Interviewer: What is the target, and where does the binder sit?

Designer: It is a UspA domain-containing protein from TACK group archaea. A 72-residue minibinder pairs strands with both ends of the target chain and rests its helix on a nearby helix and loop. All structures and binding effects here are a prediction model's plausible guesses, not measurements.

Interviewer: The target sequence is MTEPTYTVSFWLRKILVPIDGSENSFRALDLAIDFAMRYGSQISVIHVCEECNEQAIKEKVEKRVNGRVDYEFKIIKYSSKESSISNEILRFLSENSYDAVILGARGLSINSDINIGSIALSISVNAPTTVILVR

The starting binder is SLTLTIILLRIFREGKYILRIIKGRYEDLFATLYIFQDPKGRKKYALVKDEEDDDEETIRMGQEIFEAYINR

In silico complex, binder last:
């Protein structure tokens, strides 16, 4: 007896990966790298920060990618008095064309009692694109 | 195309909103597909790559997103 299946199609040509420096966000980057290697997906990496150390995060991203794929990298600086990390990611998605956003489900949170971080939740609800969460 | 061999299927309704939770295997991965449907039948998808097989957490995550989606 054949087990039941479910099939769905996603476009994965152009992928956004928000990175916050956590291992969880880098696991999301790993999935995007896998898609780039399998399907030729184009990867854009963004880091939203208020007090930004662009060189440090850029080095961590390149170390994780380890030369396997090409990617775009951009720092998005914001003020917590005027905006939020979620708002900046959503604005970037609205201003640029992407097929999917891949992000860590918990980000920097160390609270083992939560299933989904606040940024991931906001993106899942409000993003105009397919959302892929990595735990 | 993404084809999941189904391990868990749950359907939740709140008014005319529908959440379908489809946990399964895709190649060598555990993954869960959440399908949120609004009253006009429009669908929004979230996919979660899981490294553990915890049905209770899978359902809870879907319900958390679902409540937020309804109340957006």
């Amino acid at each position: 007896m054949t087990e039941p299946t479910y099939t769905v199609s996603f476009w994965l040509r152009k992928i956004l990966v928000p990175i916050d420096g956590s291992e969880n966000s880098f696991r999301a980057l790993d999935l995007a790298i896998d898609f780039a290697m399998r399907y030729g997906s184009q990867i854009s990496v963004i880091h939203v920060c208020e007090e930004c150390n662009e060189q440090a995060i850029k080095e961590k991203v390149e170390k994780r990618v380890n030369g396997r794929v090409d990617y775009e990298f951009k720092i998005i600086k914001y003020s917590s008095k005027e905006s939020s990390i979620s708002n900046e990611i959503l604005r970037f998605l609205s201003e640029n064309s992407y097929d999917a956003v891949i992000l860590g489900a918990r980000g920097l949170s160390i609270n083992s009692d939560i299933n989904i971080g606040s940024i991931a939740l906001s993106i899942s609800v409000n993003a105009p694109t397919t959302v892929i969460l990595v735990r | 195309s993404l084809t999941l061999t189904i391990i868990l299927l749950r359907i939740f309704r709140e008014g005319k909103y529908i959440l379908r939770i489809i946990k399964g295997r895709y190649e060598d991965l555990f993954a869960t597909l959440y399908i949120f449907q609004d009253p006009k039948g429009r669908k929004k998808y979230a996919l979660v790559k899981d490294e553990e097989d915890d049905d209770e957490e899978t359902i809870r995550m879907g319900q958390e997103i679902f409540e937020a989606y309804i109340n957006r």

What does the binder's T5W+V48K edit do?

Designer: T5 touches target E3, and V48, on the binder's fourth strand, lies against target L133 and R135. Predicted binding is greatly reduced, with no reliable placement. Lysine may be poorly suited beside that leucine, but either edit could be responsible.

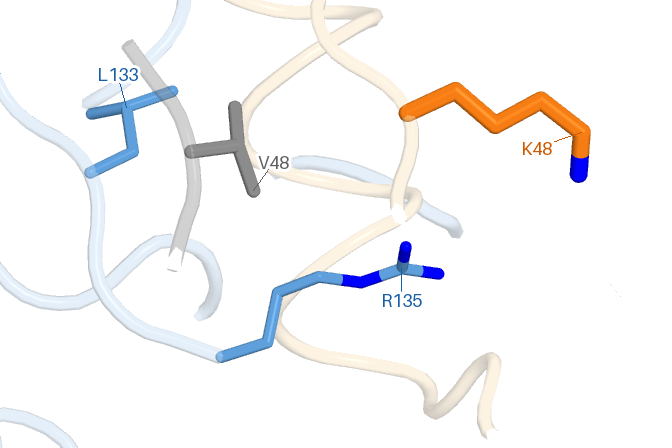
V48K overlaid on the earlier pose, with the old side chain gray, the new one orange and target L133 and R135 blue. The close-ups each come from a single predicted structure, whose polar contacts are dashed; the text goes by what most predictions agree on, which may be fewer bonds.

Interviewer: And K49E?

Designer: K49 touches target L31 and forms backbone hydrogen bonds with target L133 and R135. Predicted binding is essentially unchanged. Glutamate keeps only the L133 bond, while binder Y69 meets target V125. The sign of the charge seems unimportant here.

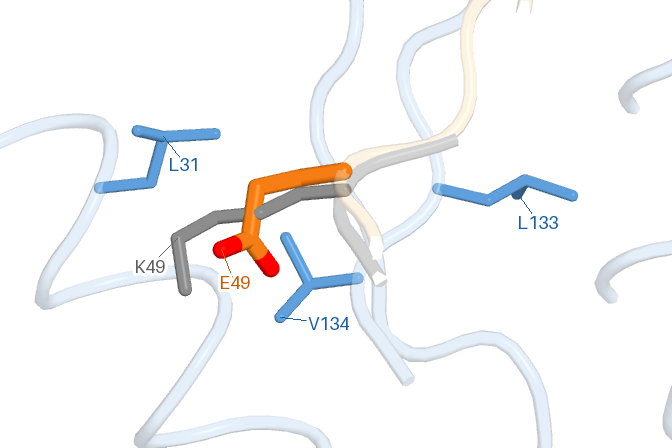
K49E beside target L31, L133 and V134.

Interviewer: What about I35V?

Designer: I35, on the third strand, leans on target Y6. This design underperforms in silico, and its position is uncertain. Valine is one carbon smaller and may support the aromatic ring less well.

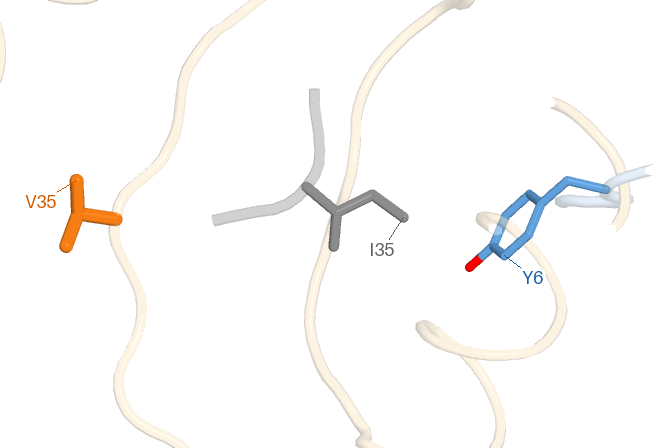
I35V overlaid on the earlier pose, near target Y6.

Interviewer: How does A68M fare?

Designer: A68, in the helix, faces target L121. Predicted binding is sharply reduced, and no convincing complex forms. There is probably too little room for methionine.

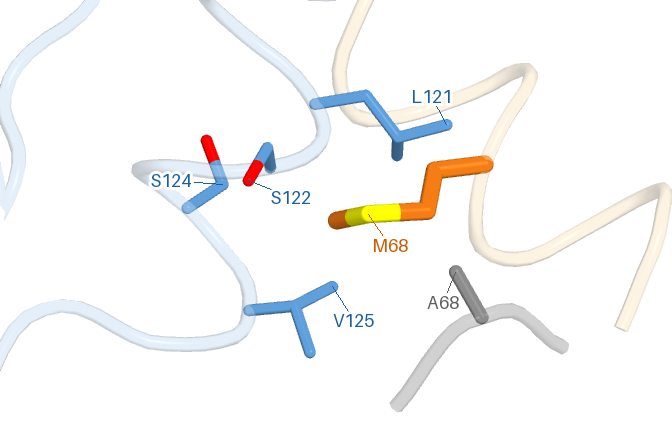
A68M overlaid on the earlier pose, near target L121 and V125.

Interviewer: And A46V?

Designer: A46, on the fourth strand, just grazes target V131. Predicted binding is greatly improved, making this the running best. Valine reaches target S124, V131 and L133, apparently filling a largely nonpolar gap. Other contacts shift, including the loss of binder E57's salt bridge to target R135.

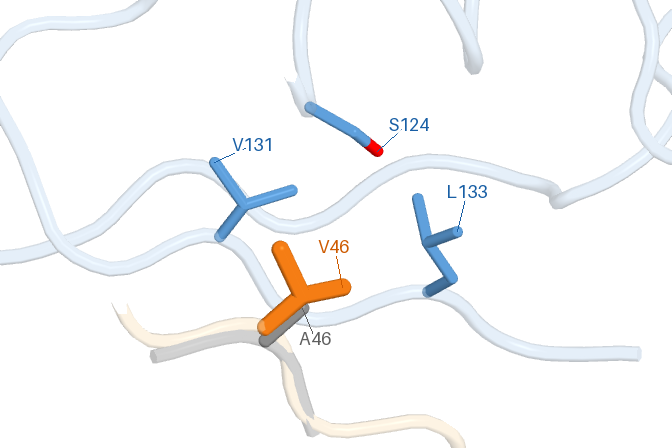
A46V among target S124, V131 and L133.

Interviewer: With V46 in place, what does I65H do?

Designer: I65, in the helix, sits against target I116 and L121. The design badly underperforms in silico, without a dependable pose. A polar ring likely suits these aliphatic neighbours poorly.

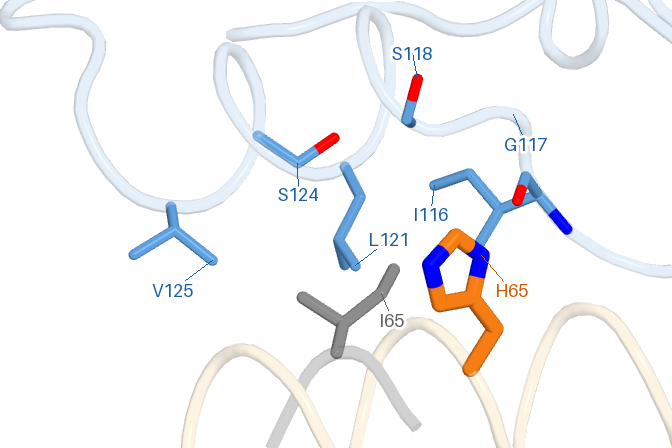
I65H overlaid on the earlier pose, near target I116 and L121.

Interviewer: What about T3E+I6E?

Designer: Both lie on the first strand. In the starting complex, T3 contacts target T5 and T7, while I6 lies along target P4, T5 and Y6. Predicted binding is heavily reduced, leaving the placement unresolved. Lost nonpolar packing could explain it, though the edits aren't separated.

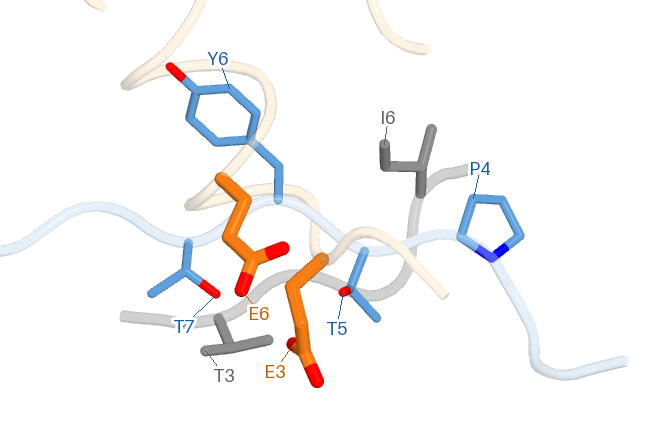
T3E+I6E overlaid on the earlier pose, along target P4 through T7.

Interviewer: And V46E?

Designer: V46 nestles among target S124, V131 and L133. Glutamate underperforms by a wide margin in silico, with no trustworthy pose. Burying a charge there is presumably costly.

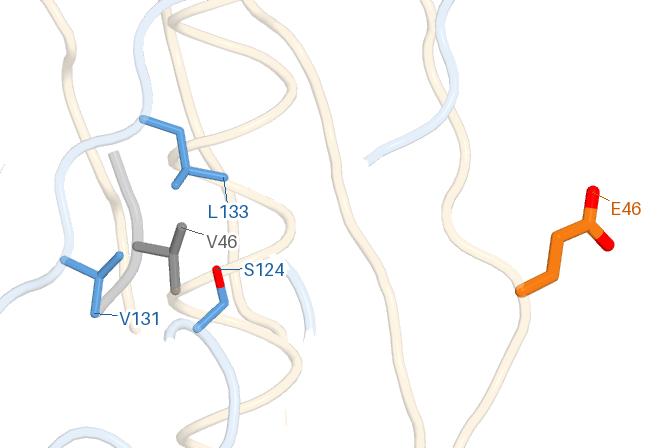
V46E overlaid on the earlier pose, near target S124, V131 and L133.

Interviewer: What happens with L47A?

Designer: L47 touches target I132, and its backbone pairs with target V131 and L133. Predicted binding holds about level. Alanine loses the side-chain contact but keeps the pairing, which may matter more here.

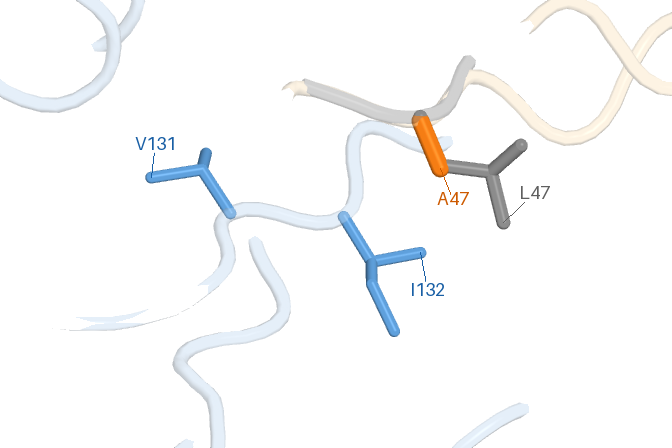
L47A beside target V131 and I132.

Interviewer: And S1W+E51K?

Designer: S1 hydrogen-bonds to target S9, while E51, in a loop, has no stable partner on the target. Predicted binding is reduced. Tryptophan meets target W11, lysine finds no lasting contact, and binder I22 leaves target Y6. Neither edit can be singled out.

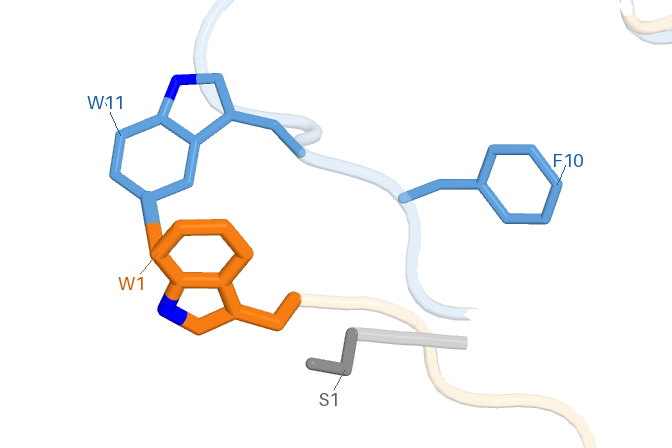
S1W near target F10 and W11, with the old binder overlaid on the new pose.

Interviewer: How about K49I?

Designer: In the running best, K49 touches target L31 and pairs with the backbone of target L133. Isoleucine strongly outperforms it in silico and is carried forward. It keeps both contacts and regains the backbone bond to target R135, while binder L2 reaches target F35 and Y39. A nonpolar, strand-favoring residue probably suits this spot better than either charge.

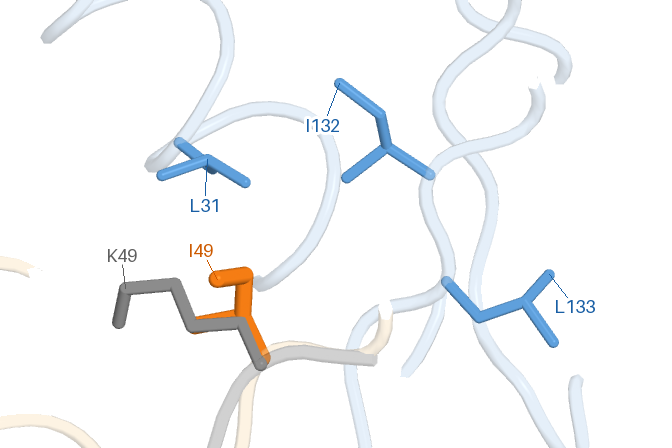
K49I beside target L31, I132 and L133.

Interviewer: What does I22F+E64R do?

Designer: I22, on the second strand, now lacks a consistent target contact, and E64, in the helix, touches target I116. Predicted binding is improved, so both edits join the running best. Phenylalanine reaches target Y6, arginine stays against I116, and binder E57 hydrogen-bonds to target N115. Aromatic packing may help, but the credit belongs to the pair.

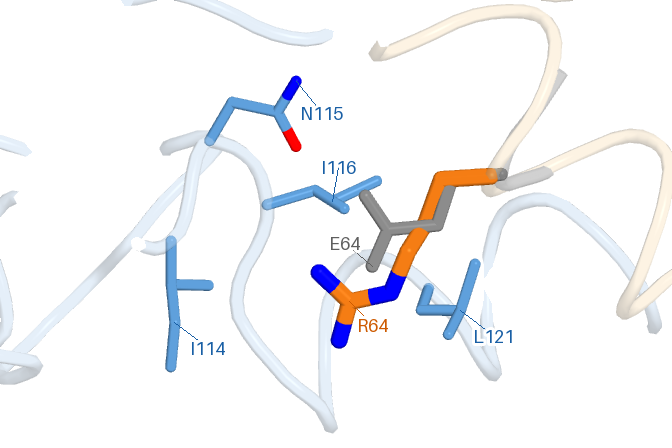
E64R near target I114, N115, I116 and L121.

Interviewer: And E27D+M61S?

Designer: E27 forms a salt bridge with target R38, and M61 rests on target N115 and R135. There is little change in predicted binding. Aspartate keeps the bridge, though near the like charge of target D34, and serine only brushes target N115 and I116. Methionine's bulk appears dispensable.

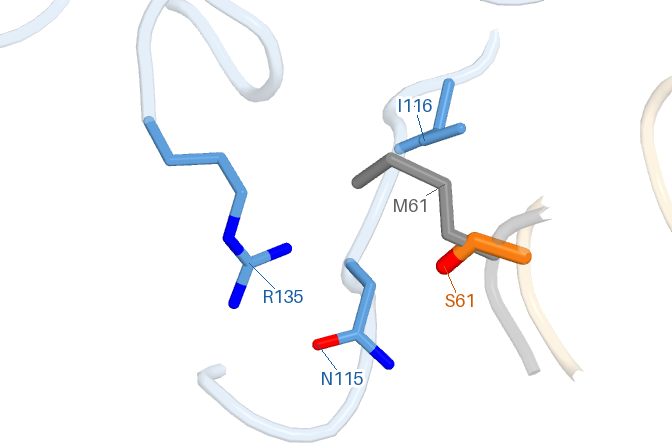
M61S near target N115, I116 and R135.

Interviewer: What about T3K+Y69F?

Designer: T3 now hydrogen-bonds to target S9, and Y69 skims target V125. The design roughly matches the running best in silico. Lysine only grazes target V8 and S9, and phenylalanine remains marginal, suggesting neither position contributes much.

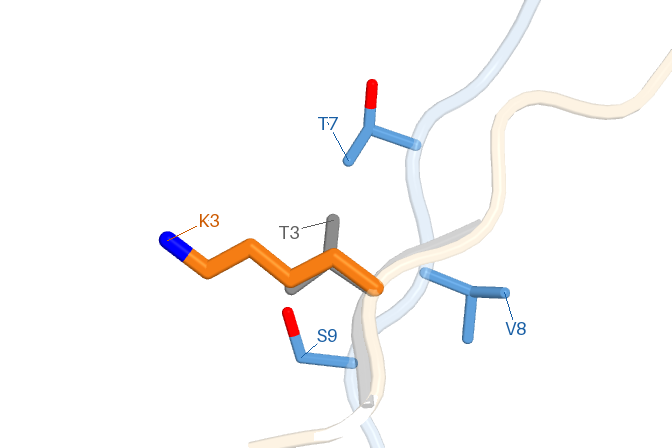
T3K beside target T7, V8 and S9.

Interviewer: And M61E?

Designer: M61 again starts against target N115 and R135. Predicted binding is effectively unchanged. Glutamate forms a salt bridge with that arginine, but binder V48 loses contact with it, so the effects may cancel.

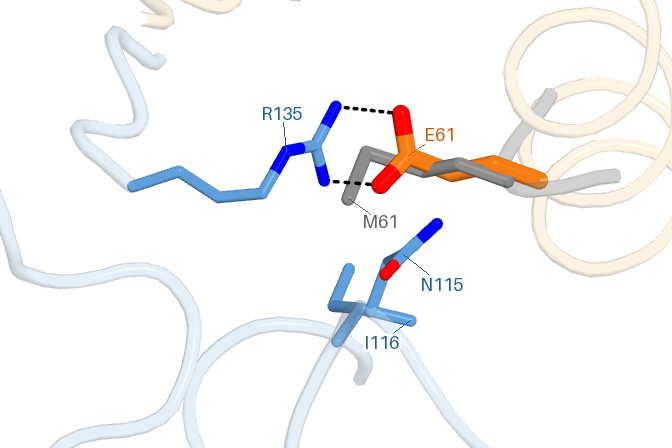
M61E near target N115, I116 and R135.

Interviewer: How does L8V+V48T fare?

Designer: L8 scarcely reaches target Y6, while V48 presses on target L133 and R135. Predicted binding is severely reduced, and no clear arrangement emerges. Threonine is shaped like valine, so its hydroxyl may be unwelcome, but L8V could also contribute.

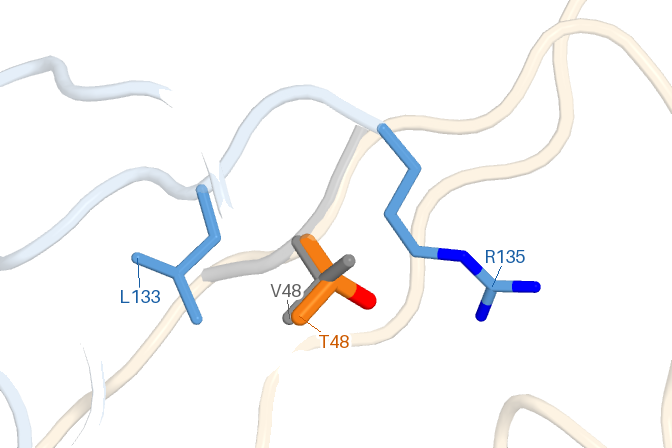
V48T overlaid on the earlier pose, near target L133 and R135.

Interviewer: And S1A?

Designer: S1 now lightly touches target F10, W11 and Y39. Predicted binding stays about the same. Alanine settles against W11, but a small contact at the chain's tip probably adds little.

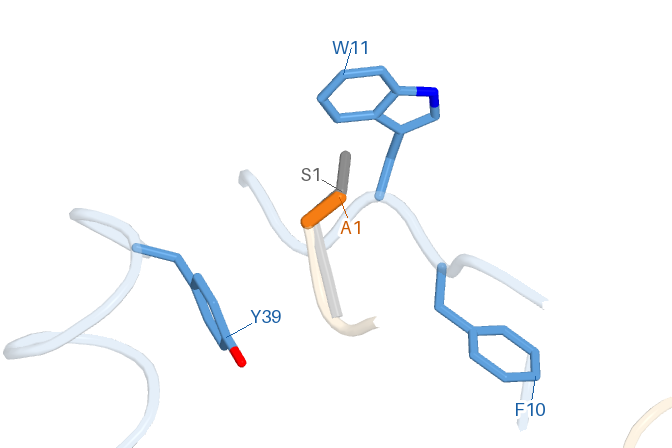
S1A near target F10, W11 and Y39.

Interviewer: Which design comes out best overall?

Designer: The one carrying I22F+A46V+K49I+E64R, which far outperforms the start in silico and has a confidently predicted interface.

Its sequence is SLTLTIILLRIFREGKYILRIFKGRYEDLFATLYIFQDPKGRKKYVLVIDEEDDDEETIRMGQRIFEAYINR

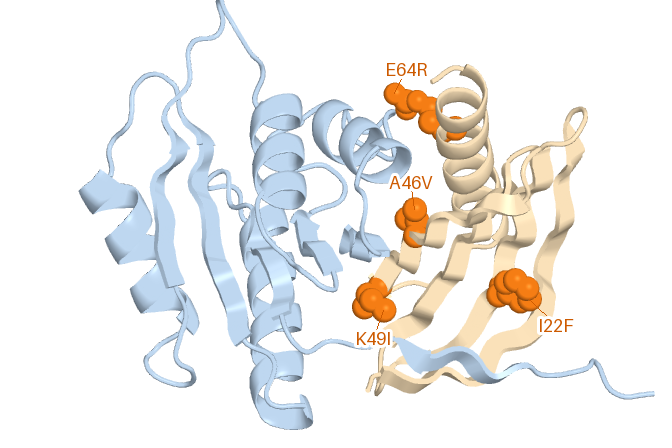
The final complex, with the target pale blue, the binder pale orange and side chains differing from the start as orange spheres.

Interviewer: So what does this target want from a binder?

Designer: The predictions favor a strand paired with target V131, L133 and R135, carrying branched nonpolar side chains at binder positions 46 and 49. Valine at 48 probably belongs with them, although that evidence comes from paired edits. In the binder's helix, they favor aliphatic I65 and small A68 against target L121. Around target Y6, they favor hydrophobic cover from binder I35 and probably I6 and F22.

Binder positions 47 and 61 look tolerant, and a new salt bridge at 61 brings no clear predicted gain. The things to avoid are charge at 46, a polar ring at 65, bulk at 68, shortening at 35 and, less certainly, polar side chains at 6 and 48.